Binder design against an Algoriphagus RelE/ParE family toxin

The target is a type II toxin-antitoxin system RelE/ParE family toxin from Algoriphagus sp.

Target sequence: MEGSFPVVWTEFAENQLDDIFEYFLAVSGFDPAQKLVQKLIIATKVLELQPEVGQIEQALLNRKEQVRYLVEGNFKILYFLRDGMVIISDVFDTRQSPKRLKRSL

Starting binder: DKLIPPKQVMVRQIVKMAKAAARLAGDDDDLDEIEDQLDALEDESPKDFVKKYYEAPPKTKAFVEKVFGKDSKEESFKLLLAL

Co-folded model of the target and the binder:
């Protein structure tokens, strides 16, 4: 079998999950918030074997690595390949502040 | 820049969620003990998290089932083991 790509998260992306949970806990309650966060984490598993399945992020074409994203509900999950790993760099709600993509890299 | 495996991200999120629920439940001496037990689990190997959870005191296990719901807890553990 051709090799798989380990998926890893940056601390920044993990902190974004914390923020997502706290926000949705406050506005939607515990059960929707916990299911959302777990769904976002699980959504990245496909990248282990299919790291090019995500769409190319057009706002970040000037970056050293090609940035791609997955869509899960209203959320984008940004990632790129480096050193044979899939690095999850950002997770955010597309309804809130998409211009903040510049700060994560 | 620390890189974190997804199984470890899931463990940390499960523990943070349970702790958030304890915070909302108010001031209870059992809740402080429950939070200490959850902190100890967060420090364990992600591979061993489910095993160590079932070795936790009955009060801690009952609280987690109450907060998540029995079915949602089982699904969360299945997702964790699948990572």
């Amino acid at each position: 079998m051709e090799g798989s790509f380990p998926v890893v998260w940056t601390e920044f992306a993990e902190n974004q999950l914390d923020d997502i949970f706290e926000y949705f806990l406050a506005v939607s309650g515990f059960d929707p918030a916990q299911k959302l966060v777990q769904k976002l984490i699980i959504a990245t598993k496909v990248l282990e074997l299919q790291p090019e399945v995500g769409q190319i992020e057009q706002a970040l074409l000037n970056r050293k690595e090609q940035v791609r994203y997955l869509v899960e509900g209203n959320f984008k999950i940004l990632y790129f390949l480096r050193d044979g790993m899939v690095i999850i760099s950002d997770v955010f709600d597309t309804r809130q502040s998409p211009k903040r993509l510049k700060r994560s890299l | 820049d620390k890189l974190i495996p997804p199984k470890q991200v899931m463990v940390r999120q499960i523990v943070k969620m349970a702790k958030a629920a304890a915070r909302l439940a108010g001031d209870d001496d059992d809740l402080d003990e429950i939070e200490d037990q959850l902190d100890a689990l967060e420090d364990e190997s992600p591979k061993d998290f489910v095993k160590k959870y079932y070795e936790a005191p009955p009060k801690t296990k009952a609280f987690v089932e109450k907060v998540f719901g029995k079915d949602s807890k089982e699904e969360s553990f299945k997702l964790l083991l699948a990572l």

All structures and binding effects here are inferred by computation, not measured.

1. The binder changes V9→T, Q13→Y and V67→L have a strongly negative predicted effect. In the starting design, V9 rests on target W9 and I41, Q13 hydrogen-bonds to target D18, and V67 touches target F30. The variant cannot be placed reliably on the target, so there are no new contacts to interpret. The starting design remains the incumbent.

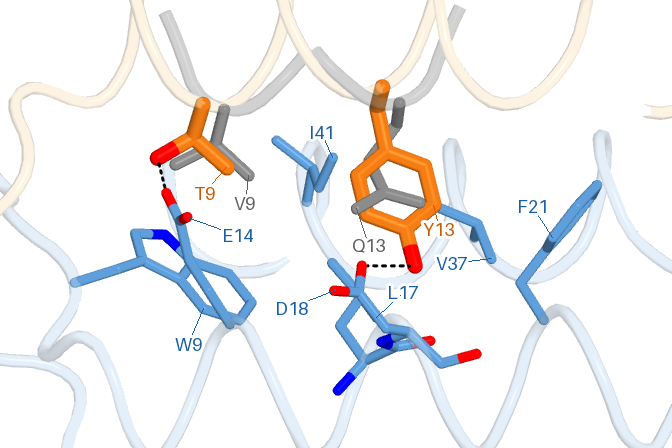
Q13→Y and V9→T near target W9, D18 and I41, with old side chains gray, new ones orange and target residues blue. Dashes in these pictures mark polar contacts in a single prediction; some don't hold up in repeat predictions, and the text doesn't count them.

2. With I4→K, M17→L and S76→T, the binder is predicted to bind much more weakly. K4 gains a salt bridge to target E14 but loses contact with target E11, L17 no longer reaches target V37, and T76 keeps the hydrogen bond to target Q38. Binder V67 and F68 also leave target F30. The lost packing may outweigh the new charge pair.

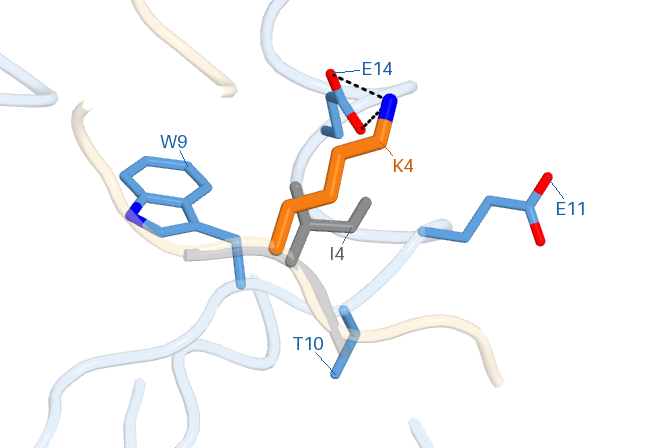
I4→K beside target W9, E11 and E14.

3. The predicted effect of K2→L, L3→F and L83→I is negative. L2 still touches target E11, and the larger F3 adds target M85. However, I83 gives up target I42, and binder A82 loses its backbone hydrogen bond to target K45. A looser binder C-terminus is one possible cause.

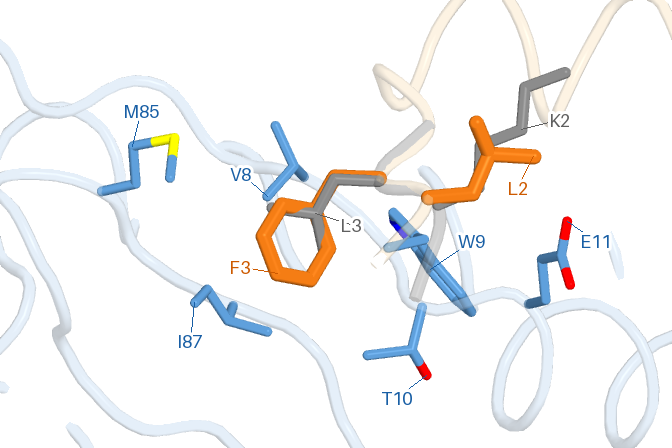
L3→F and K2→L near target V8, E11, M85 and I87.

4. A variant carrying M10→N, V67→Y and L79→Y is predicted to bind far more weakly. M10 lies against target Q38, I41 and I42, whereas the short, polar N10 only grazes I41. Y67 stays on target F30, while Y79 shifts from target I42 to K45. Binder L83 also leaves target I42, suggesting a cost for uncovering this hydrophobic patch.

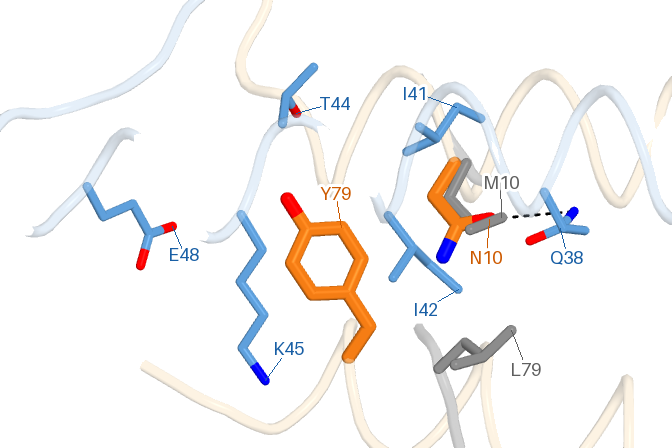
L79→Y and M10→N near target I41, I42 and K45.

5. For P6→D, I14→K and V67→L, the predicted effect is negative. D6 gains a backbone hydrogen bond to target V7 but puts its negative charge near target E48, where repulsion may offset the gain. Positions 14 and 67 keep similar contacts, while binder M10 loses target Q38 and I42.

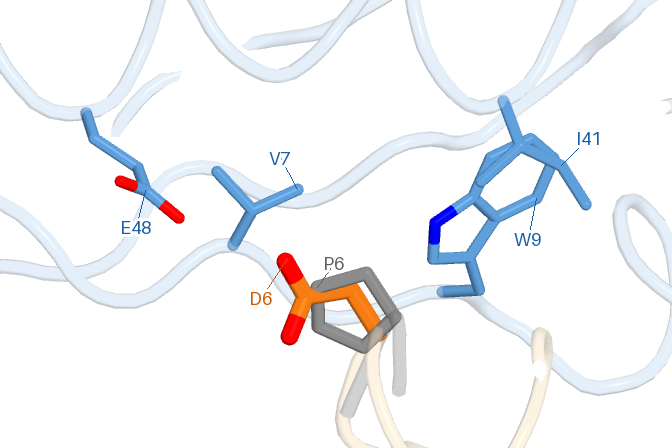
P6→D beside target V7 and E48.

6. Together, K2→H, I14→H and L24→V give much weaker predicted binding. H2 only brushes target E11, the shorter V24 loses target L25, and position 14 remains marginal. Binder A82 also loses its hydrogen bond to target K45. These scattered losses plausibly add up.

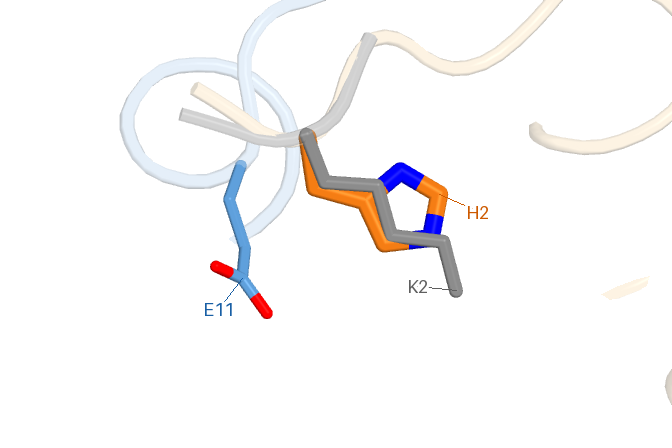
K2→H beside target E11.

7. Q13→M, M17→F and L79→K leave predicted binding essentially unchanged. M13 replaces the hydrogen bond to target D18 with packing and loses target I41. F17 adds target Q38, and K79 still leans on target I42. Gains and losses may cancel, and the incumbent stays.

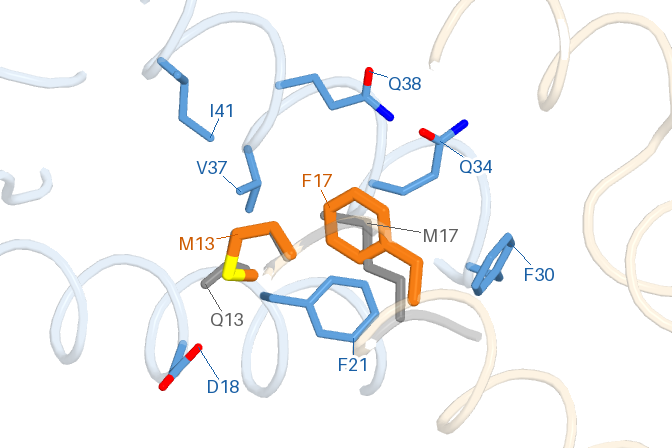
M17→F and Q13→M near target D18, F21, F30 and V37.

8. The pair K2→R and Q13→H has a strongly negative predicted effect. R2 adds a salt bridge to target E11. H13 reaches target F21 but gives up glutamine's hydrogen bond to target D18 and its packing against L17 and I41, while binder M17 loses target V37. The salt bridge appears insufficient to repay these losses.

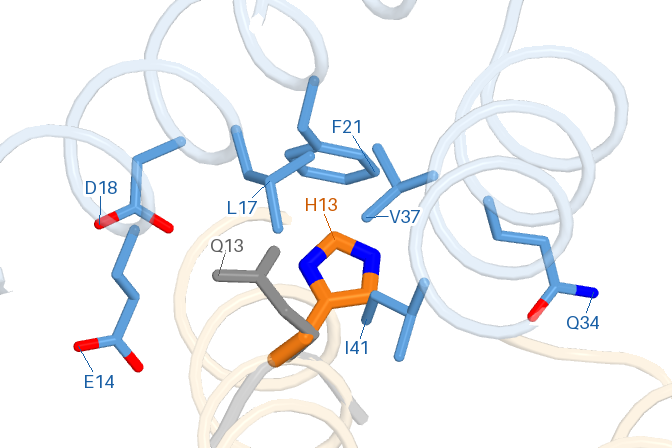
Q13→H among target L17, D18, F21 and V37.

9. With I4→L, M10→K and L79→I, the variant is predicted to bind more weakly. L4 keeps the backbone hydrogen bond to target W9 but loses target E11. K10 retains only target I41, and binder I79 and L83 both fall away from target I42. As in variant 4, poorer coverage of that patch may contribute.

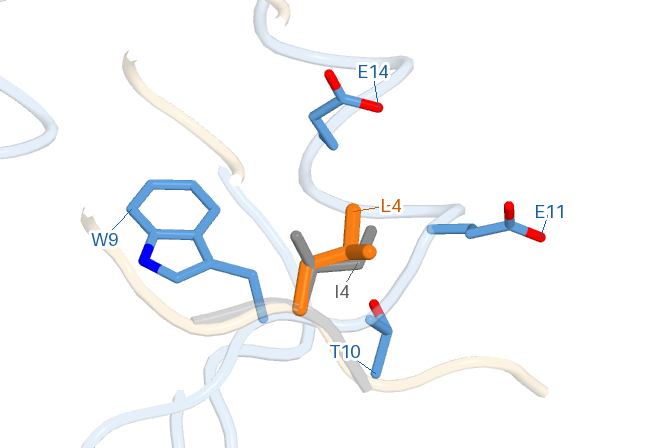
I4→L beside target W9, E11 and E14.

10. With P6→I and L83→Y, the variant is predicted to bind more tightly and becomes the incumbent. Unlike proline, I6 has a backbone NH to donate, and it forms a backbone hydrogen bond with target V7. It also adds packing against target I41 and K45, without the charge that D6 brings. Y83 loses leucine's contact with target I42 and finds no stable partner, so I6 looks the likelier contributor, though neither change is tested alone.

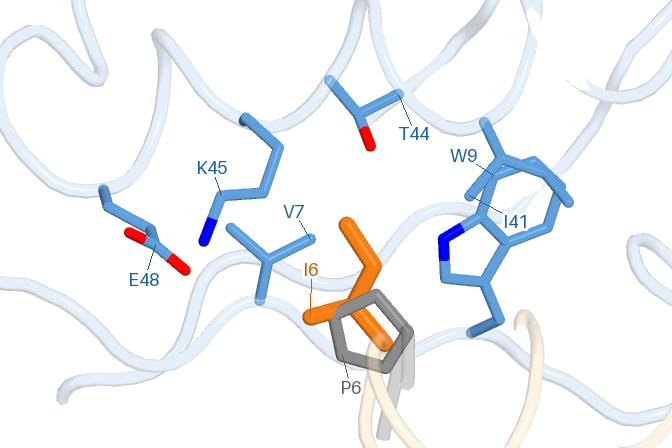
P6→I near target V7, I41 and K45.

11. The predicted effect of K2→R and A20→Y is neutral. R2 preserves the incumbent's backbone hydrogen bond to target E11 but loses the packing there. Y20 keeps target F21 and extends to target L25. The added bulk brings no evident net benefit, and neither change is kept.

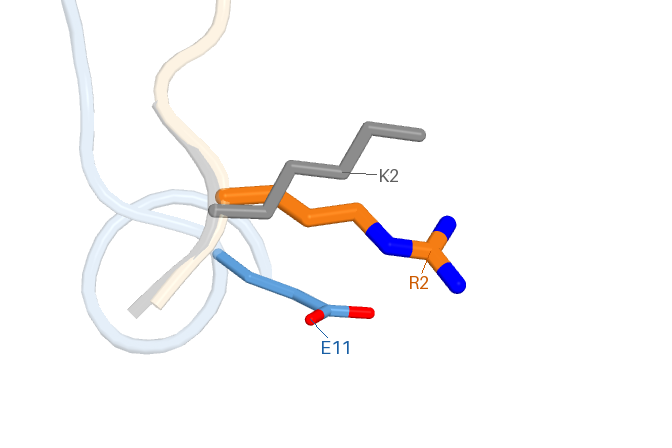
K2→R beside target E11.

12. For L3→V, Q13→H and K16→V, the predicted effect is positive, and all are carried forward. V3 exchanges target T10 and I87 for W9. V16 trades a salt bridge with target D18 for packing against target F21. H13 also touches F21 and, unlike in variant 8, hydrogen-bonds to target D18. Binder V67 and F68 gain contact with target F30. Better coverage of these aromatic rings may explain the result, and histidine's fit seems to depend on its surroundings.

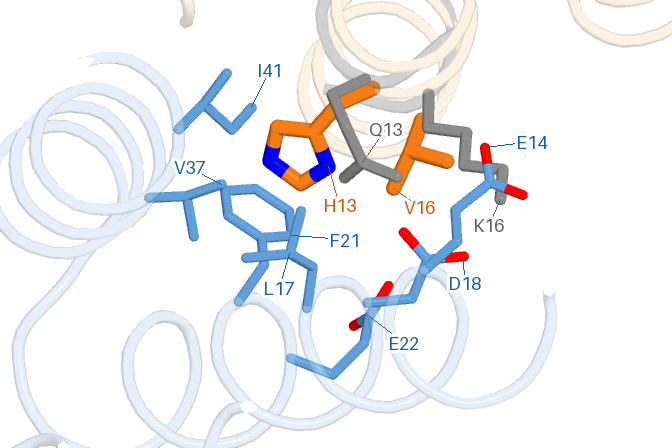
Q13→H and K16→V near target D18, F21 and V37.

13. H13→Q with S72→G gives a variant predicted to bind far more weakly. Q13 keeps the hydrogen bond to target D18 and recovers target L17 and I41, but binder positions 13 and 16 leave target F21, and V67 and F68 leave target F30. G72 loses serine's hydrogen bond to target Q34, and glycine may also destabilize its helix. Either change could be responsible.

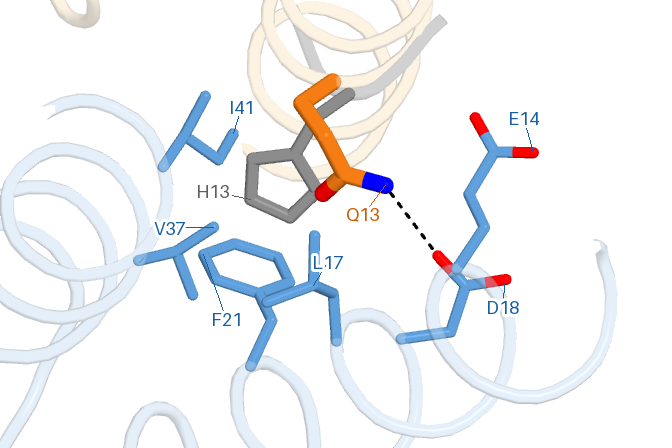
H13→Q among target L17, D18, F21 and I41.

14. A variant combining V3→L, H13→M and F68→W is predicted to bind more tightly and takes over as incumbent. L3 regains target T10 and I87. M13 gives up the hydrogen bond to target D18 but spreads across target L17, D18, F21, V37 and I41, a largely hydrophobic surface that probably suits its flexible chain. W68 keeps target F30 while losing Q34. The credit cannot be divided among the changes.

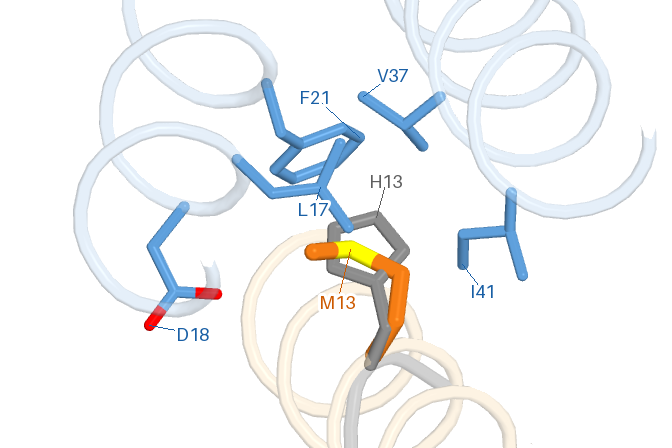
H13→M among target L17, F21, V37 and I41.

15. I4→K, M13→Y and S72→N have a negative predicted effect. K4 again exchanges packing on target E11 for a salt bridge to E14, and N72 hydrogen-bonds to target D31 instead of Q34. Y13 retains only target V37 and I41, suggesting that its rigid ring follows this surface less well than methionine does. Binder R23 also loses its salt bridge to target E22.

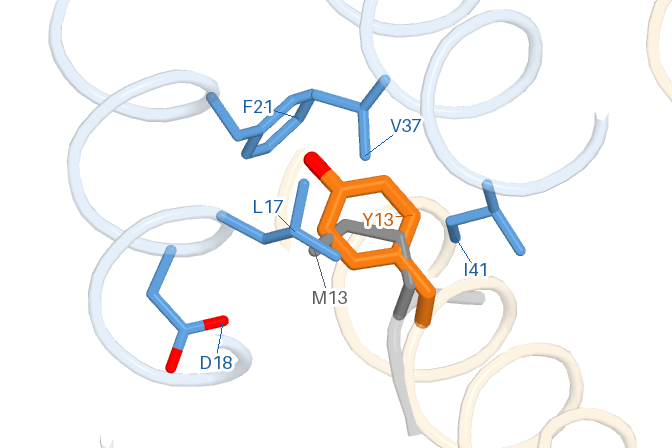
M13→Y among target L17, F21, V37 and I41.

16. Predicted binding weakens with K2→Y, I4→Y and V67→W. Y4 broadens its packing to target W9 and T10, but Y2 loses the backbone hydrogen bond to target E11, and W67 leaves target F30 without finding another partner. The larger rings may be hard to accommodate together.

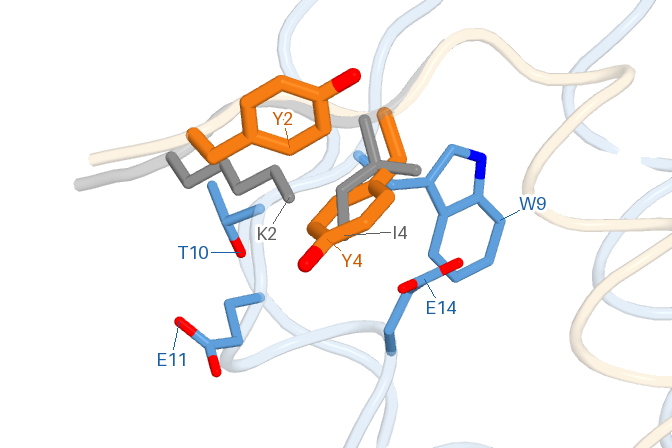
I4→Y and K2→Y beside target W9, T10, E11 and E14.

17. M17→E and V67→Q make little difference to predicted binding. E17 keeps contact with target F21, F30 and Q34, perhaps through its methylene groups, but loses target Q38. Q67 only skims target F30. New contacts from binder W68 to target Q34 and from binder L79 to target Q38 may compensate. The incumbent is retained.

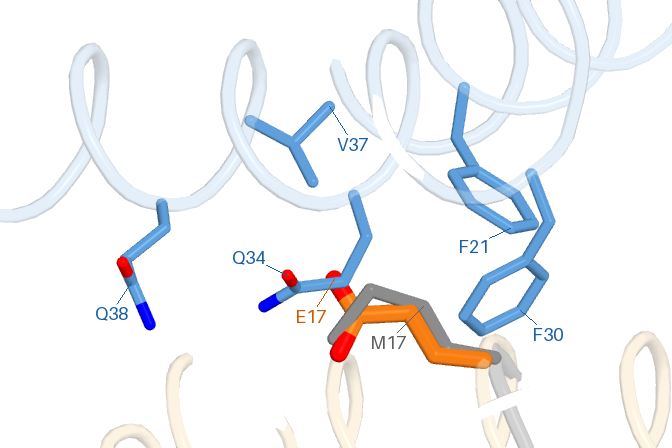
M17→E near target F21, F30, Q34 and Q38.

18. The variant with K2→Y and M13→K is predicted to bind more weakly. Here Y2 preserves the contacts with target E11. K13 forms salt bridges to target E14 and D18, yet both it and binder V16 lose target F21, and binder M17 loses target F30 and Q38. Charge pairing again seems a poor substitute for hydrophobic packing.

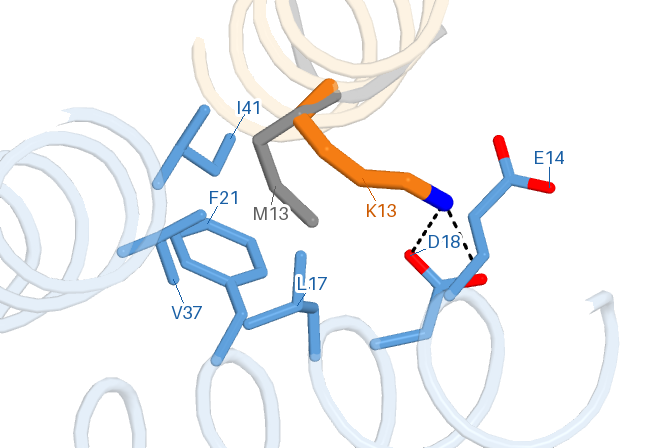
M13→K near target E14, D18 and F21.

The best design overall is variant 14, which has a confidently modelled interface and is predicted to bind far more tightly than the start. Its net changes are P6→I, Q13→M, K16→V, F68→W and L83→Y, with leucine restored at position 3.

Final binder: DKLIPIKQVMVRMIVVMAKAAARLAGDDDDLDEIEDQLDALEDESPKDFVKKYYEAPPKTKAFVEKVWGKDSKEESFKLLLAY

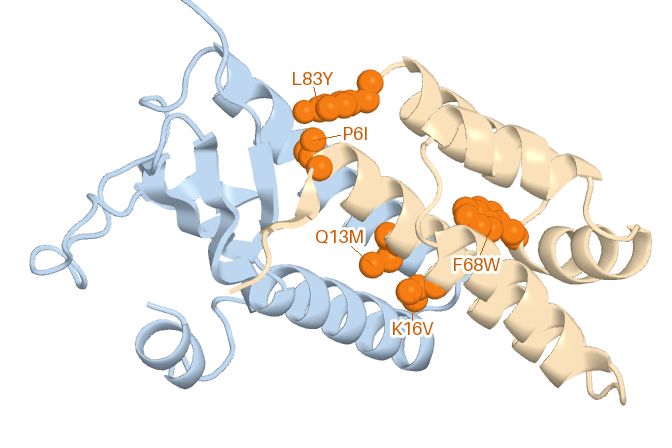
The final complex, with the target pale blue, the binder pale orange and side chains that differ from the start as orange spheres.

The predictions favor a binder whose N-terminal backbone pairs with the target, through hydrogen bonds from K2, I4 and I6 to target E11, W9 and V7, respectively. Aliphatic side chains suit this stretch: leucine at 3 against target V8, T10 and I87, isoleucine at 4, and isoleucine in place of proline at 6, reaching target I41.

Along the binder's first helix, they favor nonpolar coverage. V9 and M10 cover target I41, a flexible M13 spans the surface from target L17 to I41, and V16 and M17 meet target F21, although position 17 tolerates phenylalanine or glutamate in the combinations tried. Binder V67 and W68 cover target F30. Polar contacts flank this core: binder R12 and R23 pair with target E14 and E22, binder S72 and S76 hydrogen-bond to target Q34 and Q38, and in the final model Y83 reaches target E48.

The predictions argue against an acid at binder position 6, asparagine or lysine at 10, tyrosine or lysine at 13, replacing I4 or S72, and salt bridges gained while target F21 or F30 loses cover. Because every variant combines changes, each of these preferences remains an inference.